# Side-chain substitutions in an antibody Fv against a TonB C-terminal domain

The target is a TonB C-terminal domain-containing protein from Myxococcota, possibly represented by a single domain. Its site comprises two helical stretches and the adjoining loops. All structures and outcomes described here come from computation, not experiment.

Target sequence: MNGRLEPALIQKIVRANFDGMRKCYEAGLARNARLEGRVATRFVIEQDGTVSDAVPVSDPAVGSTGPGDVPLPDAEVTACVAARLKMLRFPEPNGGIVRVVYPIVFHPGN

Starting Fv: VH: EVQLVQSGAEVKKPGASVKVSCKASGYTSTNYKMYWVRQAPGQGLEWIGEISFDVGLANFNEKFKSRATLTVDTSTSTAYLELSSLRSEDTAVYYCARSHKGDYWGQGTLVTVSS VL: DIQMTQSPSSLSASVGDRVTITCKASQNIEVFLAWFQQKPGKAPKGLIYSASKLHSGVPSRFSGSGSGTDFTLTISSLQPEDFATYYCQQYLSTPFTFGQGTKVEIK

The two are predicted to dock like this:
Amino acid sequence: MNGRLEPALIQKIVRANFDGMRKCYEAGLARNARLEGRVATRFVIEQDGTVSDAVPVSDPAVGSTGPGDVPLPDAEVTACVAARLKMLRFPEPNGGIVRVVYPIVFHPGN
Amino acid sequence: EVQLVQSGAEVKKPGASVKVSCKASGYTSTNYKMYWVRQAPGQGLEWIGEISFDVGLANFNEKFKSRATLTVDTSTSTAYLELSSLRSEDTAVYYCARSHKGDYWGQGTLVTVSS
Amino acid sequence: DIQMTQSPSSLSASVGDRVTITCKASQNIEVFLAWFQQKPGKAPKGLIYSASKLHSGVPSRFSGSGSGTDFTLTISSLQPEDFATYYCQQYLSTPFTFGQGTKVEIK
């Protein structure tokens, strides 16, 4: 059953909790100081607002934010981001579950 | 039905460590978070941190980050809080709680830090 | 960190009174606010989540309202068992901070 949540609300909650995802990327920078790219994660917001099935998206076309962004080449970062997204809680969706693909683009420093 | 049962009271000297356990019963899934709250005598509630049972990742109140360790043992459905370098101001009742909504709480564990 | 400020810090009331406690967040927390009741020597008990939703078994005289930064807990007709300390907590983002508490005492 397809539920509904405002996309802007999903974005606000992810952004309000971005520190955990940023720490995943910072650990990746310690391994490769030039690490950058897109981390796209597929997850499900359950009827109770919990997150399930949070997995990295491997298809480079899925979750693209525009020409020139490329998948981030560090599986530890992508798994860490998925785990952090799975820890989030959302308001209960209207009418069912919500399936999300959420892209995050990381760039070093400035 | 979820129940949270905590380990017994502890008396510690300054500089020591304490490890408080919180055993959950009634879990049918590992997709839950356990968070820890403390309350010094006559004071309010202070959030320490949280840990996810299924992914094992934690978030901390920055105040405790250098001294607190959160772990889980999924085989026994038990969460642990370890607090090191204890000071007298760490004297408090320590609670575990499940869910960000706070619907299940342990009975509390008194930790007393005195010379 | 998001700071939560409750008012008043304490109040005296009689059985049957309407009691209102407020909680203000330092930034927009949407509806990610919970209210707890704590009696001396006991663990806190959840009353309200999502600002206005009652936990199972909580009497209907308790209600919560608000969104964003300003929230209210109301007890419509205070009962003897309601003399306790009440806490709000935001749970939008970690650390999930509590208000300082409001002690409700018998007049």
């Amino acid at each position: 059953m397809n539920g509904r949540l405002e996309p802007a609300l999903i974005q606000k909650i992810v952004r309000a909790n971005f520190d955990g995802m940023r720490k995943c990327y910072e650990a990746g920078l310690a391994r490769n100081a030039r690490l950058e790219g897109r981390v796209a994660t597929r997850f499900v917001i359950e009827q109770d607002g919990t997150v399930s099935d949070a997995v990295p998206v491997s298809d480079p076309a899925v979750g693209s934010t525009g020409p020139g962004d490329v998948p981030l080449p560090d599986a530890e970062v992508t798994a860490c981001v998925a785990a952090r997204l799975k820890m989030l809680r959302f308001p209960e969706p209207n009418g069912g579950i919500v399936r999300v693909v959420y892209p995050i683009v990381f760039h070093p420093g400035n | 039905e979820v129940q949270l049962v905590q380990s017994g009271a502890e008396v510690k000297k300054p500089g020591a460590s304490v490890k408080v356990s919180c055993k959950a019963s009634g879990y049918t899934s590992t997709n839950y978070k356990m968070y820890w709250v403390r309350q010094a005598p006559g004071q309010g509630l202070e959030w320490i941190g949280e840990i996810s049972f299924d992914v094992g990742l934690a978030n901390f109140n920055e105040k405790f980050k250098s001294r607190a360790t959160l772990t889980v043992d999924t085989s026994t459905s038990t969460a642990y809080l370890e607090l090191s370098s204890l000071r007298s101001e760490d004297t408090a009742v320590y609670y575990c709680a499940r869910s960000h909504k706070g619907d299940y709480w342990g009975q509390g564990t008194l930790v007393t830090v005195s010379s | 960190d998001i700071q939560m400020t409750q008012s008043p810090s304490s109040l005296s009331a009689s059985v049957g009174d309407r009691v209102t406690i407020t909680c203000k967040a330092s930034q927009n927390i949407e509806v990610f606010l919970a209210w707890f009741q704590q009696k001396p020597g006991k663990a806190p008990k959840g009353l309200i989540y999502s600002a206005s939703k009652l936990h199972s078994g909580v009497p209907s005289r308790f209600s919560g309202s608000g969104s964003g930064t300003d929230f209210t807990l109301t007890i419509s007709s205070l009962q003897p068992e309601d003399f306790a300390t009440y806490y709000c907590q935001q749970y939008l983002s970690t650390p999930f901070t509590f208000g300082q508490g409001t002690k409700v005492e018998i007049k």

Numbering is sequential along each chain. Binder residues are labelled VH or VL, and all others belong to the target. Each variant is made from, and compared with, the best design so far, the incumbent.

## The helical faces and the edge of the site

Taken together, VH S52→D and VH V55→A are predicted to disfavor binding. The aspartate keeps serine's contact with M87, but alanine loses valine's hold on M87 and only grazes A83. Reduced nonpolar packing is a plausible cause, although the new charge may also contribute.

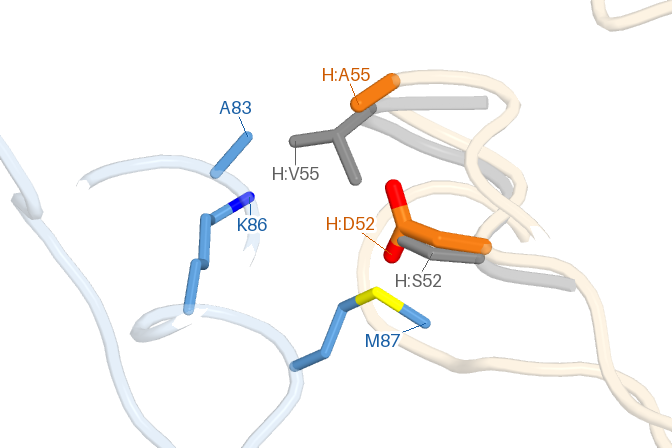
VH V55→A and S52→D beside target A83, K86 and M87, with old side chains gray, new ones orange and target residues blue. In every panel, a dashed line is a polar contact in that particular model; only those that persist from model to model count as bonds in the text.

With VH N31→R and VL S93→V, the Fv is predicted to be a poorer binder than the incumbent. Arginine turns a marginal position into a salt bridge with D48 and a hydrogen bond to T50, while valine still rests on A16. VH K33 loses its packing against R89, but the contacts do not clearly explain the decline.

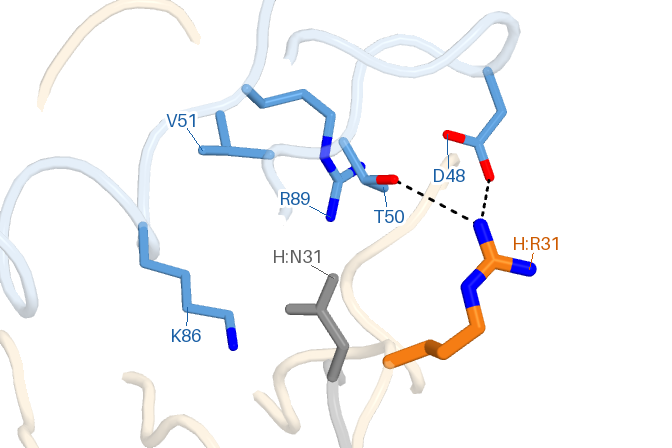
VH N31→R near target D48, T50 and R89.

What VH G56→K, VL E30→D and VL F32→L produce is tighter predicted binding, and this variant becomes the incumbent. VH position 56 makes no lasting contact before or after. The shorter aspartate keeps L9 but releases K12, and leucine keeps I13 and P91 but releases F90. Meanwhile VL N28 meets K12, VL V31 meets P91 and VH H100 meets D48, so smaller side chains may let the loops settle closer.

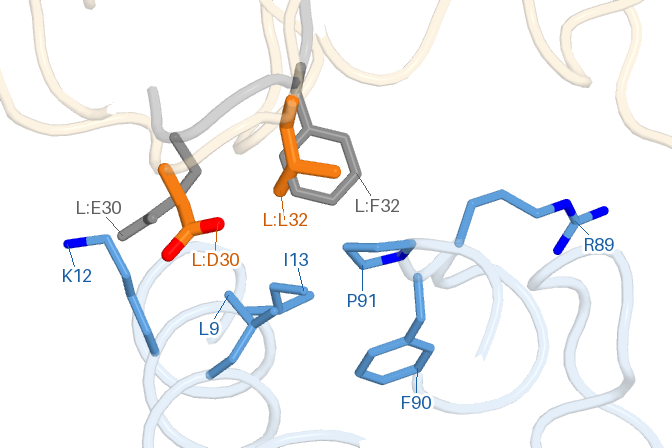
VL F32→L and E30→D with target L9, K12, I13, F90 and P91.

For VL L92→I with VL S93→D, the computed outcome is strongly negative, and no reliable bound arrangement emerges. In the incumbent, the leucine lies against I13 and A16 and hydrogen-bonds to N17 through its backbone, while the serine touches A16. Branching near the backbone, or a charge beside nonpolar A16, could disturb this fit.

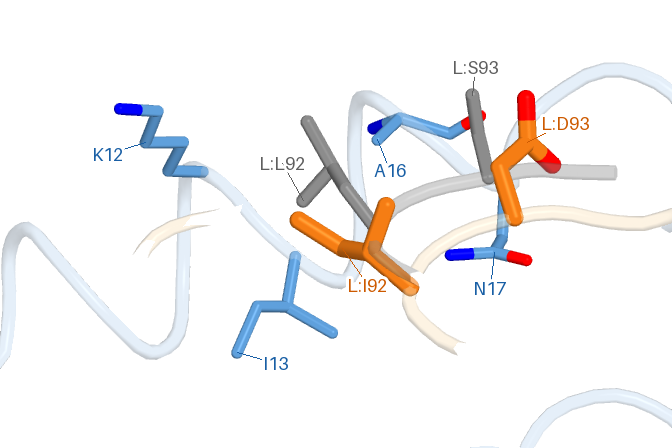
VL L92→I and S93→D with target K12, I13, A16 and N17.

## The R89–E92 loop and its flanks

In a word, the prediction for VH K33→Y, VL V31→D and VL Y49→D is worse, and by a wide margin. Tyrosine keeps lysine's hydrogen bond to the M87 backbone and adds one to that of K86, but leaves R89. VL D31 puts a charge against nonpolar P91, and VL D49 replaces a hydrogen bond to E92 with a like-charge approach. Either acid could be costly.

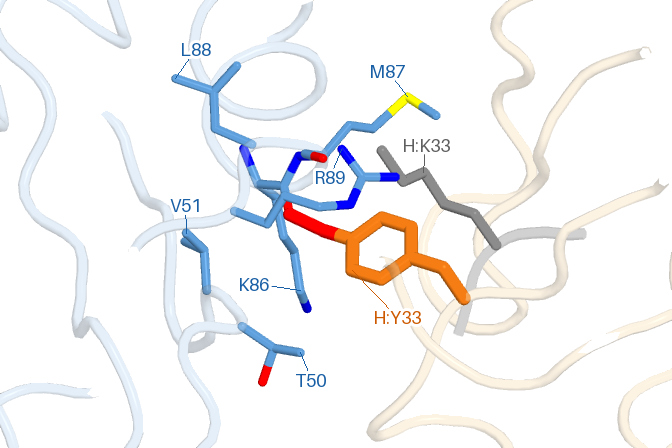
VH K33→Y among target K86, M87 and R89.

Carrying VL D30→Y and VL K53→N, the modelled complex appears less stable than the incumbent. Tyrosine reaches K12 as well as L9, but VL N28 loses its backbone hydrogen bond and packing with K12. Asparagine gives up lysine's salt bridge to E92. Both losses are candidate explanations.

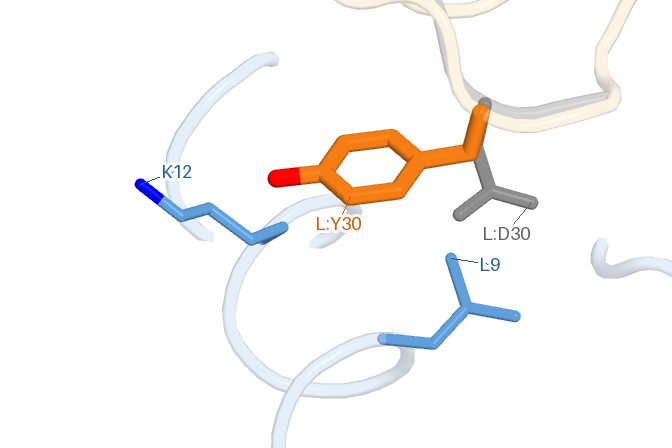
VL D30→Y beside target L9 and K12.

As a pair, VH D54→N and VH N59→Q are predicted to disfavor binding strongly. The first removes the salt bridge with K86. The longer glutamine exchanges a hydrogen bond to R84 for contact with M87, and the backbone hydrogen bond from VH A58 to R84 also disappears, suggesting that the loop loses an anchor.

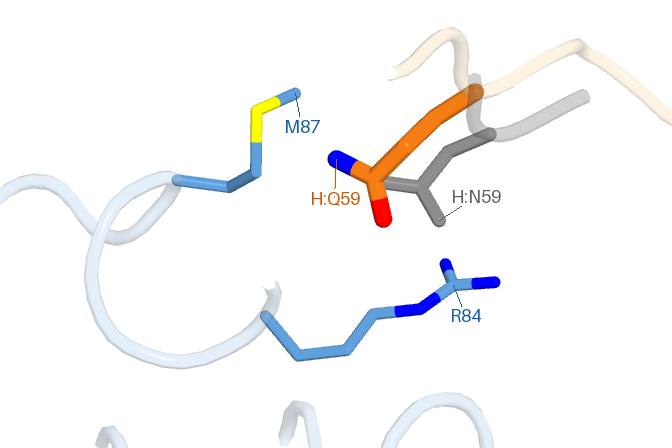
VH N59→Q with target R84 and M87.

An Fv bearing VH V55→I, VH S99→G and VL L92→F is expected to bind on a par with the incumbent, which is retained. Isoleucine preserves packing on A83 and M87, and glycine only brushes R89. Phenylalanine keeps leucine's contacts and adds K12, while VL N28 loses K12. Both nonpolar positions seem to accept a larger side chain.

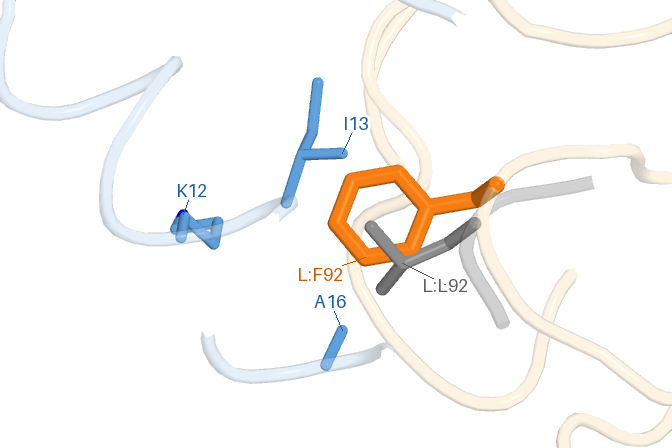
VL L92→F against target K12, I13 and A16.

VH K33→N and VL S93→A yield tighter predicted binding, and both are carried forward. Asparagine retains the hydrogen bond to the M87 backbone and replaces a like-charge approach to R89 with a hydrogen bond, which should suit this basic patch. Alanine remains against nonpolar A16, and the VL T94 backbone gains a hydrogen bond to N17. Neither substitution can be credited alone.

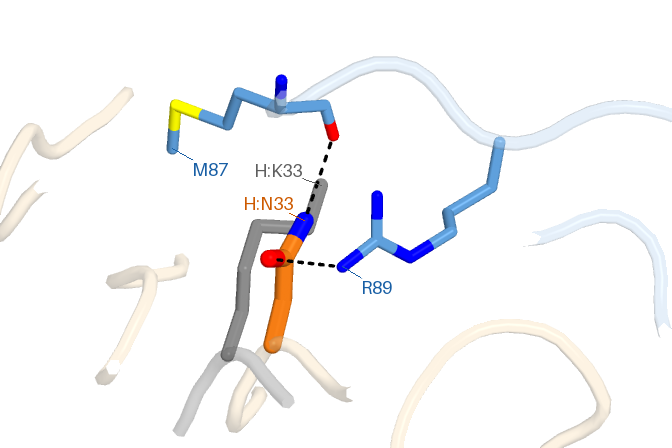
VH K33→N with target M87 and R89.

## The surfaces around M87 and P91

Computed against the incumbent, VH E50→S, VH L57→I and VH S99→N are strongly negative for binding. Serine loses glutamate's packing on M87, isoleucine shifts from A83 to M87 while keeping R84, and asparagine loses a faint contact with R89. Poorer coverage of the helix may contribute, though these modest changes do not fully explain so large a fall.

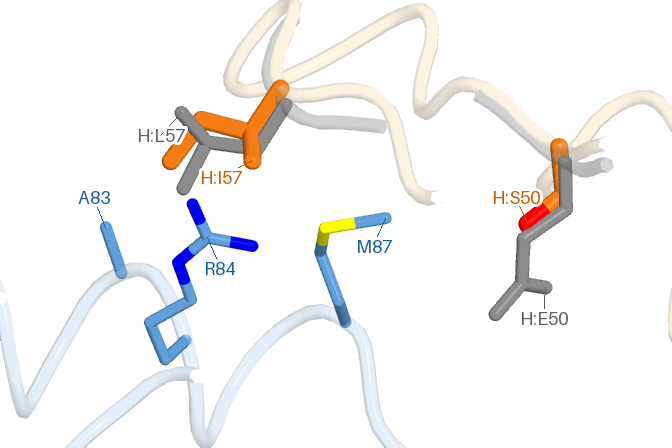
VH L57→I and E50→S with target A83, R84 and M87.

The one-word prediction for VL V31→I with VL Y91→Q is better, and the pair joins the incumbent. Valine by now makes no steady contact, whereas the longer isoleucine reaches the nonpolar ring of P91, and VL D30 gains contact with K12. VL position 91 has no stable target contact in either form, so any effect there is probably indirect.

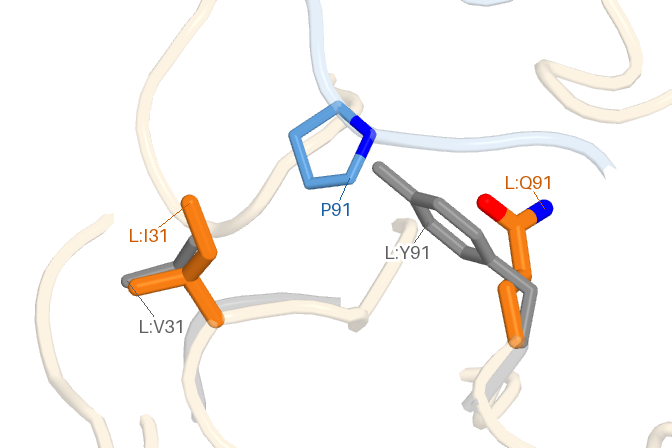
VL V31→I and Y91→Q, shown with target P91.

## The VH rim and the R84 face

With VH Y32→F and VH D54→Y, the modelled complex appears as stable as the incumbent, which stays. Position 32 of VH remains peripheral. The new tyrosine lies against K86 without aspartate's salt bridge, and new hydrogen bonds from VH N31 to R89 and the V51 backbone may compensate.

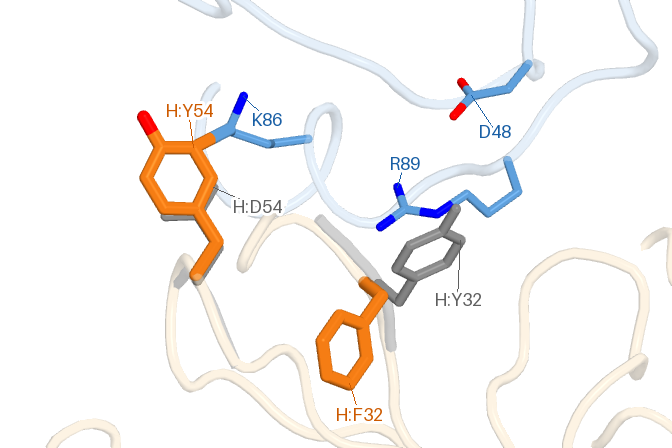
VH D54→Y and Y32→F near target D48, K86 and R89.

Together, VH N31→W and VL K53→Q appear binding-neutral in the prediction and are not adopted. Tryptophan preserves the hydrogen bond to R89, which uses the binder's backbone. Glutamine loses the E92 salt bridge at no evident cost, making VL D30→Y the likelier liability in the earlier variant with VL K53→N.

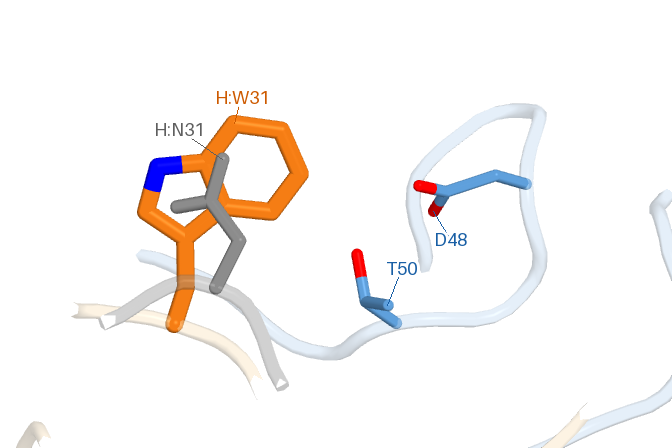
VH N31→W near target D48 and T50.

With VH M34→I and VH D54→S, predicted binding again matches the unchanged incumbent. Neither residue at VH position 34 engages the target. Serine scarcely reaches K86, while VH Y32 gains a hydrogen bond to D48 and VH L57 meets M87. The K86 salt bridge thus looks dispensable, which points to VH N59→Q in the earlier steep decline with VH D54→N.

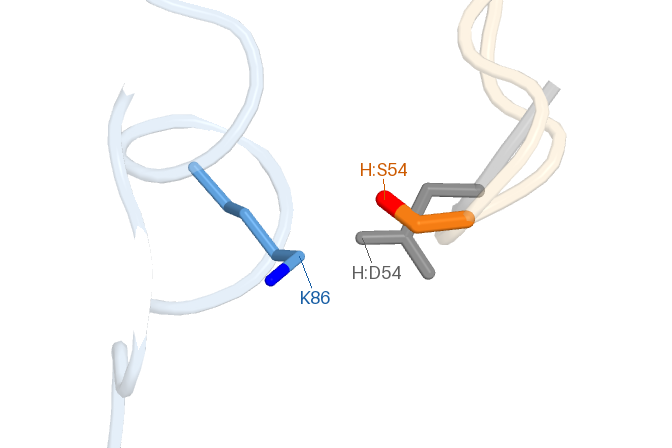
VH D54→S beside target K86.

VH N59→W, VL Y49→W and VL L92→V produce weaker predicted binding, and the Fv shifts on the target. VH W59 spreads over G20, C80, A83, R84 and M87 and hydrogen-bonds to the G20 backbone, but forfeits the bond to R84. VL W49 touches D48 and E92 without tyrosine's hydrogen bond, and valine keeps only the backbone bond to N17. VH N31 and N33 lose their hydrogen bonds to the target, so the added bulk seems to displace a better-fitting arrangement.

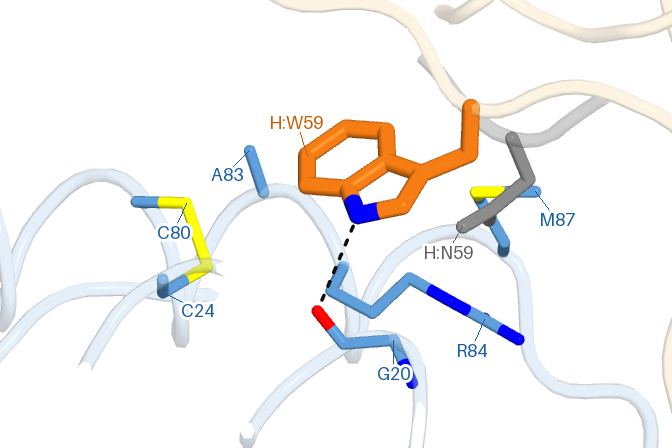
VH N59→W with target G20, C80, A83, R84 and M87, the old binder laid onto the new pose.

## What the target asks of a binder

The best design combines VH K33→N and G56→K with VL E30→D, V31→I, F32→L, Y91→Q and S93→A. It is predicted to bind far better than the starting Fv, with a confidently modelled interface.

Final Fv: VH: EVQLVQSGAEVKKPGASVKVSCKASGYTSTNYNMYWVRQAPGQGLEWIGEISFDVKLANFNEKFKSRATLTVDTSTSTAYLELSSLRSEDTAVYYCARSHKGDYWGQGTLVTVSS VL: DIQMTQSPSSLSASVGDRVTITCKASQNIDILLAWFQQKPGKAPKGLIYSASKLHSGVPSRFSGSGSGTDFTLTISSLQPEDFATYYCQQQLATPFTFGQGTKVEIK

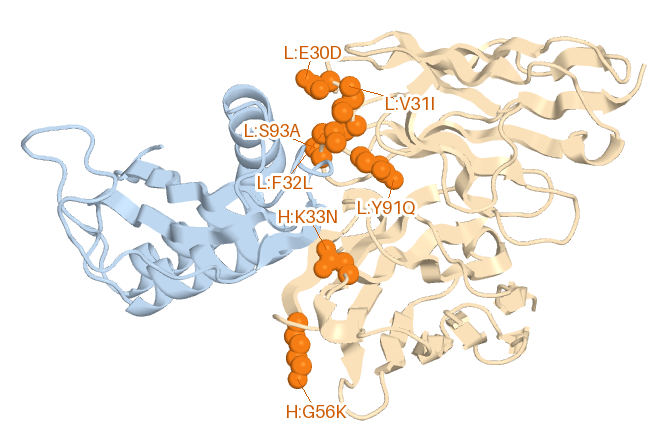
The final complex, with the target pale blue, the binder pale orange and side chains that differ from the start as orange spheres.

Because substitutions were made in groups, preferences at single positions are inferences. On the basic face, the predictions favor compact, neutral hydrogen-bonding residues: VH N33 for R89 and the M87 backbone, and VH N59 for R84, supported by the VH A58 backbone. They also favor keeping A83 to M87 covered by VH E50, S52, L57 and valine or isoleucine at VH 55.

On the other face, they favor aliphatic VL I31 and L32 over P91 and I13, leucine or phenylalanine at VL 92, and a small residue at VL 93, leaving the loop backbone to bond with N17. VL Y49 suits E92, whereas the salt bridges from VH D54 and VL K53 appear replaceable.

The predictions argue against acids facing A16, P91 or E92, larger side chains at VH 59 or VL 30, and β-branched residues at VL 92 or 93. Extra contacts seem to offer little when they displace existing hydrogen bonds.